The target was a DUF1579 domain-containing protein from Planctomycetota.

Target sequence: MNKRRTTGLKKLLLAIAAGLFIWTSAASAQDTLADLLQQTGCNWIIGKWVGETSDGQKYEIEYKWALKDHVVSVHFKGFNIEYHGIIFYKADAEEVVQIGVDNNGGNGKGTWVAENGKAVWRNEVPGEYGEVNRMGFVYTKIDAQTMKADVHGMDEYGELSEEPVGTLEYKRQKTQPKKTAATTTQQ

Starting minibinder sequence: MTYFERLMKEGNERVEAKAREKAKGKLSPEETEKEVEIAKEVFTIKAIAYVQTGQYNALEELADTLVD

Predicted starting complex, target first:
């Protein structure tokens, strides 16, 4: 067997690592994103969440329905970063996908999978010099008002590092009631 | 170790060294360790915010600027 050296044509478009981790999901082509959140017990992530560093710097993330049952919007703000994304179910690939862009044009693409009652976001960001930053965010509901995101390095096979590199702690921000009594009509 | 993990480790080391130098002669040992942990936490959280949105180059700049 001899060495080929040449143009072992690289298809950089193959983001297949995310697909390997969908195997644990029981999703079907007829499910909506809302169905999947219900089935996996991850509805709790919907809402607005605020964290704060020990020196008082605030950051926030909001997950809210942008298109009923089908699209969740993601909005992060903090440290002069603003990011907008969407989460949706790709029925043809049977995977939940997040795409988005920040206030400097930076972007990434990733997938969501529910694992052991936690919501796991695996994200890949292409680098300028052929590097690919891979990370996994493991969201855990601590209680109805509190979640954490444990952030891990991730290898090219989607395996998360044993130890997180850091943790974001978030407290749920209650939605401000606006004309809620007028829309409730509880009679 | 991934590039992200290496940047985090190196950034934390630089931030720790800077925090200890700033505390030298001004804080007790207990106060110094507290300030070091705060500085490392702040670096870590900012770094995560930068990379989760795809600001790869900004992460490198963050690690560089935390030492001066």
């Amino acid at each position: 067997m001899n060495k080929r050296r040449t143009t072992g044509l690289k298809k950089l478009l193959l983001a297949i690592a995310a697909g390997l981790f969908i195997w644990t999901s029981a999703a079907s082509a007829q499910d909506t994103l809302a169905d999947l959140l219900q089935q996996t017990g991850c509805n709790w992530i919907i809402g607005k969440w605020v964290g704060e560093t020990s020196d008082g710097q605030k950051y926030e993330i909001e997950y809210k329905w942008a298109l009923k049952d089908h699209v969740v919007s993601v909005h992060f703000k903090g440290f002069n970063i603003e990011y907008h994304g969407i989460i949706f179910y790709k029925a043809d690939a049977e995977e939940v996908v997040q795409i988005g862009v920040d206030n400097n044009g930076g972007n990434g693409k990733g997938t969501w999978v529910a694992e052991n009652g936690k919501a796991v976001w695996r994200n890949e960001v292409p680098g300028e010099y052929g590097e690919v930053n891979r990370m996994g965010f493991v969201y855990t509901k601590i209680d109805a008002q509190t979640m954490k995101a444990d952030v891990h390095g991730m290898d090219e096979y989607g395996e998360l590092s044993e130890e997180p590199v850091g943790t974001l702690e978030y407290k749920r921000q209650k939605t401000q009631p606006k004309k809620t009594a007028a829309t409730t009509t509880q009679q | 170790m991934t590039y992200f993990e290496r940047l985090m480790k190196e950034g934390n080391e630089r931030v720790e060294a800077k925090a200890r130098e700033k505390a030298k002669g001004k804080l007790s040992p207990e106060e110094t360790e507290k300030e070091v942990e705060i500085a490392k936490e702040v670096f870590t959280i900012k770094a995560i915010a930068y990379v989760q949105t795809g600001q790869y180059n900004a992460l490198e700049e963050l690690a560089d600027t935390l030492v001066d």

All structures and changes in binding described here were predicted by a computational model, and none was measured.

Round 1 introduced I45W and Q55L into the starting design, the initial template, and predicted binding was greatly reduced. I45, on binder helix 2, had rested against target T53, Y59, F79 and L168, while the binder's loop residue Q55 had hydrogen-bonded to target D102 and N104. No reliable complex emerged, so crowding by tryptophan and loss of the polar amide both remained possible causes.

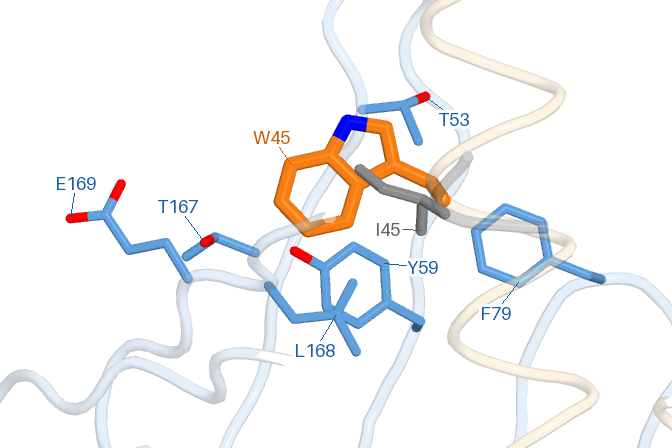
I45W beside target Y59, F79 and L168, with the old side chain in gray, the new one in orange and target residues in blue. Throughout, dashed lines are the polar contacts of just the one model drawn; the discussion ignores those that don't recur across predictions.

With V42T and Q52F, both in helix 2, round 2 left predicted binding essentially unchanged. Threonine kept valine's contact with target D55 and also reached target T53. Q52 had lain against target F76, W121 and F137, with its backbone hydrogen-bonded to target N123. Phenylalanine preserved this arrangement and added target Y83, suggesting that the aromatic pocket could accommodate a ring. Neither edit was retained.

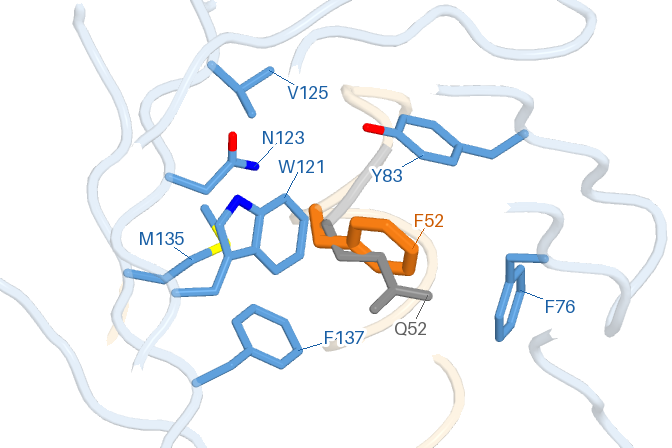
Q52F among target F76, Y83, W121 and F137.

Round 3 paired I48V with Q55M and gave a poorer predicted binder. I48, in helix 2, had covered target F137, V151, G166 and L168, but the shorter valine reached only V151 and L168. Methionine touched target I81 and gave up the hydrogen bonds to D102 and N104. Looser packing, lost polar contacts or both could have been responsible.

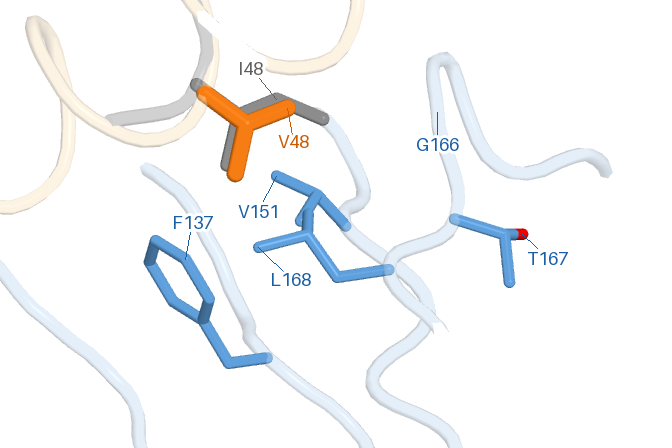
I48V near target F137, V151 and L168.

In round 4, E41V and I45L caused the modelled interface to deteriorate sharply. E41, in helix 2, had hydrogen-bonded to target S54, including its backbone, which a valine side chain cannot do. Leucine altered the branching at position 45, next to target Y59 and F79. The binder could not be placed with confidence, and the two effects could not be separated.

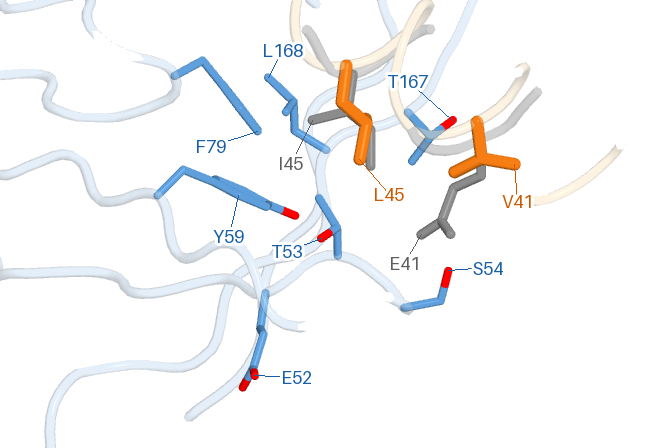
I45L and E41V near target S54, Y59 and F79.

E5L and Q55L, tested in round 5, were far inferior to the template by the score. On binder helix 1, L5 kept the glutamate's contacts with target G153 and V165 and added S161. L55 still touched target N104, but lost its hydrogen bonds and its contact with D102. A hydrocarbon plausibly suited this polar patch less well than an amide, although E5L may have shared the cost.

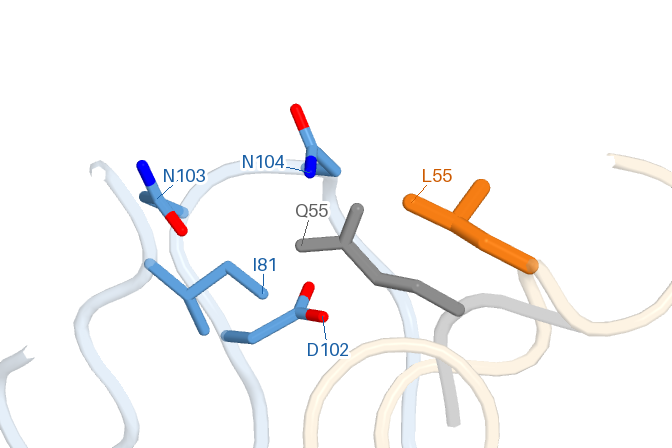
Q55L beside target D102 and N104.

Round 6 combined K46M with Q52F, and predicted binding stayed about level. In helix 2, methionine maintained the lysine's packing against target F79 but lost its hydrogen bond to target Q57. F52 again reached target Y83, this time without the backbone bond to N123. Either those bonds mattered little or added contacts offset them, and the template stood.

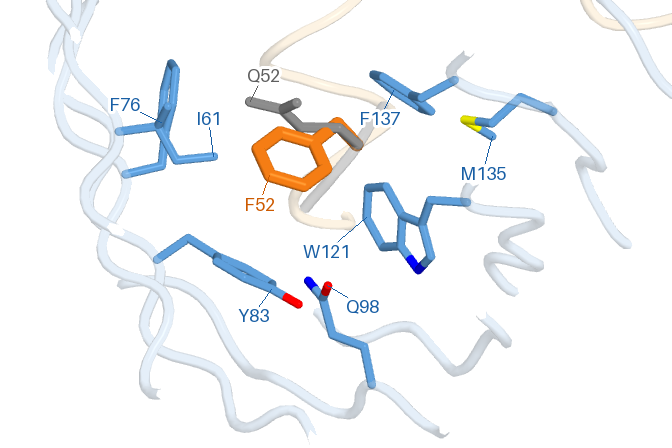
Q52F with target F76, Y83, W121 and F137.

The edits of round 7, Y3K and I48Y, produced a much poorer predicted binder. In helix 1, Y3 had only grazed target E131 and N133, whereas lysine formed a salt bridge with E131. Y48 lost target G166 but reached F76 and hydrogen-bonded to Y139. Meanwhile, binder E41, I45 and A49 lost packing against target S54, T53 and F79, respectively. The bulky ring may have shifted helix 2, at a cost that outweighed the new bonds.

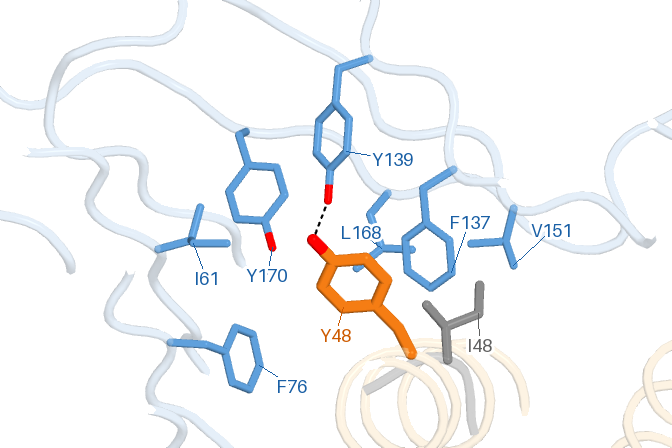
I48Y among target F76, F137, Y139 and L168.

Round 8 made two edits in helix 1, F4L and E5L, and predicted binding was reduced. F4 had spanned target M135, V151 and V165, while the smaller leucine touched only M135. L5 retained the contacts with target G153 and V165. The reduced packing at position 4 or the missing charge at position 5 might have contributed.

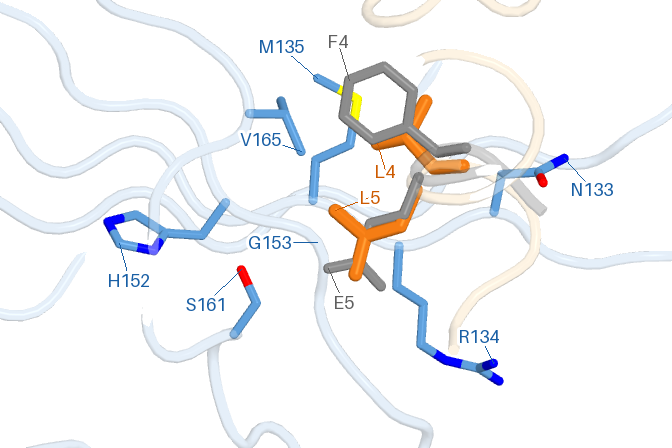
F4L and E5L near target M135, G153 and V165.

Q52P and Y56I followed in round 9, with no appreciable change in predicted binding. Proline lost target F76 but kept W121, F137 and the backbone bond to N123. In binder helix 3, Y56 had touched target G127, E131 and N133, and isoleucine retained only N133. New contacts from binder T53 to target G106 and N107 may have compensated. The edits were not adopted.

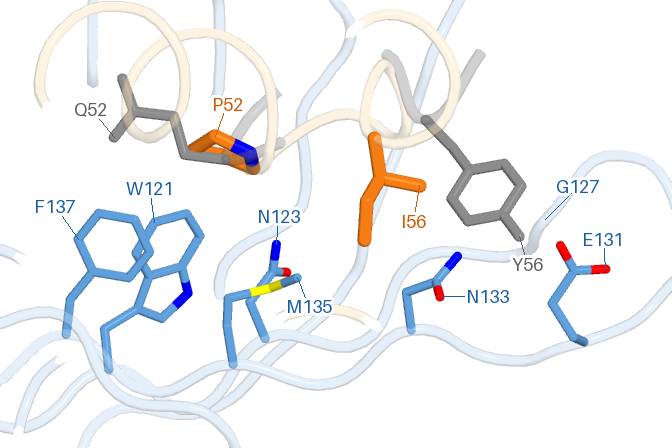
Q52P and Y56I near target W121, N133 and F137.

Round 10 altered the same positions with Q52M and Y56F, and the modelled interface improved. Methionine kept the glutamine's contacts and added target Y83, while F56 touched only target N133. A flexible, nonpolar side chain plausibly fitted the aromatic pocket well. However, F52 had also reached Y83 without a gain, so the contacts alone did not explain the result. Both edits entered the template.

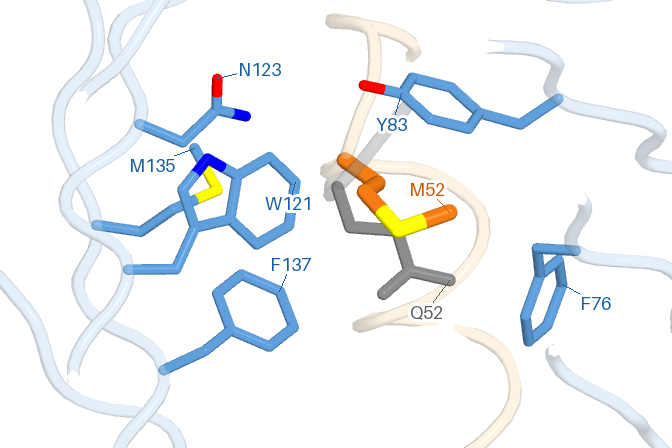
Q52M among target F76, Y83, W121 and F137.

When round 11 introduced E5G and Y50R, predicted binding fell. Glycine lost target G153 and scarcely reached V165, and its flexibility may have destabilized helix 1. In helix 2, arginine still lay against target I81, as tyrosine had, although a charged residue might suit that nonpolar partner less well.

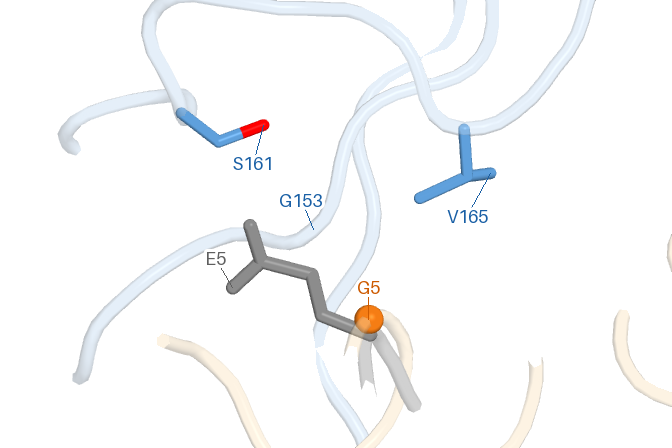
E5G beside target G153, S161 and V165.

Round 12, with T44N and I48V, was inferior by the score. Position 44, in helix 2, made only glancing contact with target V165 before and after the edit. V48 again failed to reach target F137. Binder M52 also lost target Y83 and its backbone bond to N123, and binder T53 lost its hydrogen bond to target D102. The recurring gap at F137 suggested that valine was too small.

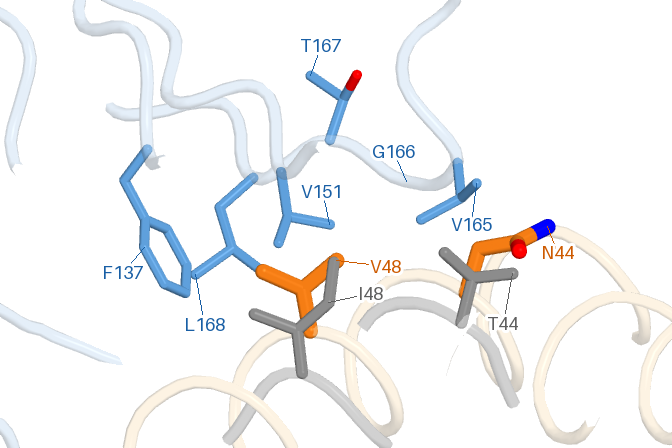
I48V and T44N near target F137, V165 and L168.

E41D and I45K yielded a better predicted binder in round 13. The shorter aspartate lost contact with target T53 but preserved the hydrogen bonds to S54. K45 kept the isoleucine's packing against target T53, Y59, F79 and L168 and added a salt bridge to target E169. Lysine probably suited a site where its methylene chain could cover nonpolar surface while its amine reached an acid, though neither edit was tested alone. Both were carried forward.

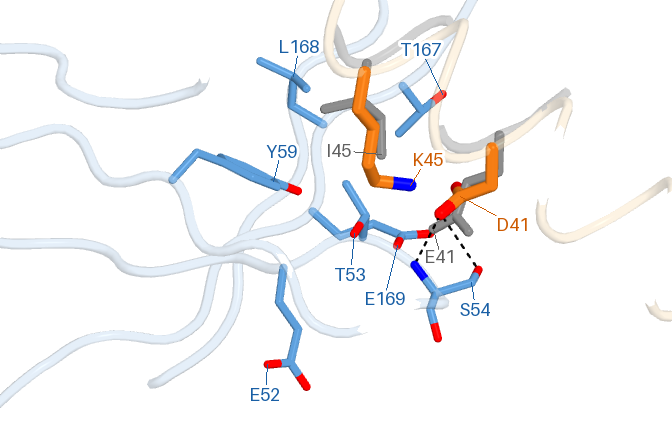
I45K and E41D near target S54, Y59, L168 and E169.

Round 14 applied E5D and D41A, and predicted binding was severely reduced. D5 kept the negative charge but only brushed target G153, S161 and V165. Alanine abolished the hydrogen bonds from position 41 to target S54 and made no stable contact. Together with round 4, this pointed to a need for a hydrogen-bonding side chain there, although the shortening at position 5 may also have mattered.

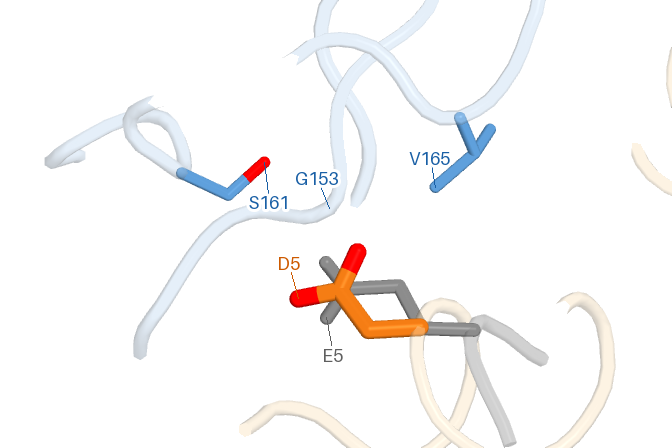
E5D beside target G153, S161 and V165.

In round 15, F4L and D64E proved superior by the score. F4 had by then rested on target M135 and G153, and leucine instead touched G153 and V165. Binder T2 gained target M154, and binder E5 exchanged target G153 for S161. Position 64, in helix 3, made no stable contact in either form, though glutamate generally favors helices more than aspartate. The contacts offered no clear explanation, and the contrast with round 8 suggested that the effect of F4L depended on its accompanying edits. Both edits were kept.

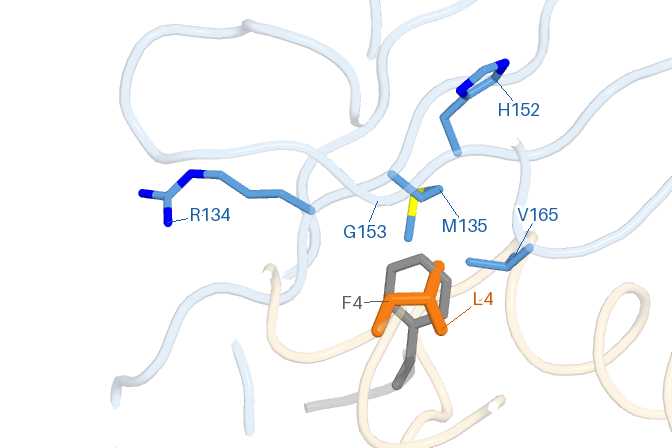
F4L near target M135, G153 and V165.

The best design carried F4L, E41D, I45K, Q52M, Y56F and D64E. It was a far better predicted binder than the starting design, with a confidently modelled interface.

Final sequence: MTYLERLMKEGNERVEAKAREKAKGKLSPEETEKEVEIAKDVFTKKAIAYVMTGQFNALEELAETLVD

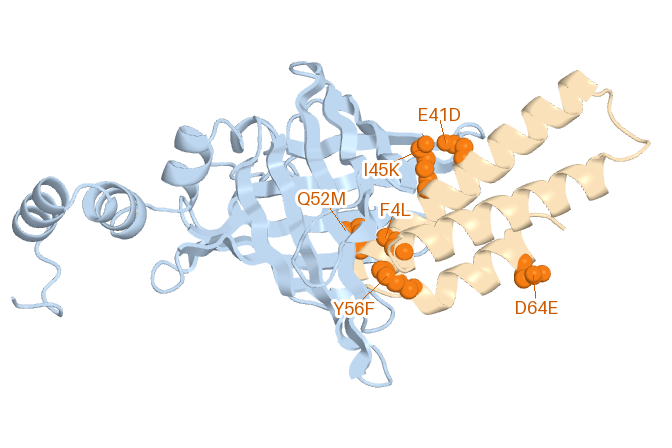
The final complex, with the target in pale blue, the binder in pale orange and side chains that differ from the start as orange spheres.

Overall, the predictions favored an interface carried by binder helix 2, with nonpolar packing flanked by polar contacts. The preferred side chains were an acid at position 41 for target S54, lysine at 45 to cross target Y59, F79 and L168 toward E169, isoleucine at 48 against target F137 and V151, and methionine at 52 in the aromatic pocket. Binder T53 and Q55 supplied hydrogen bonds to target D102, and F56 lay against target N133 and M135. In helix 1, the predictions favored keeping E5 against target V165, with leucine acceptable beside it at position 4.

Because edits came in pairs, the substitutions to avoid were likewise inferred. Predicted binding fell whenever position 41 or 55 became nonpolar, I48 became valine or tyrosine, or E5 was replaced, and it fell sharply in the designs with tryptophan or leucine at position 45.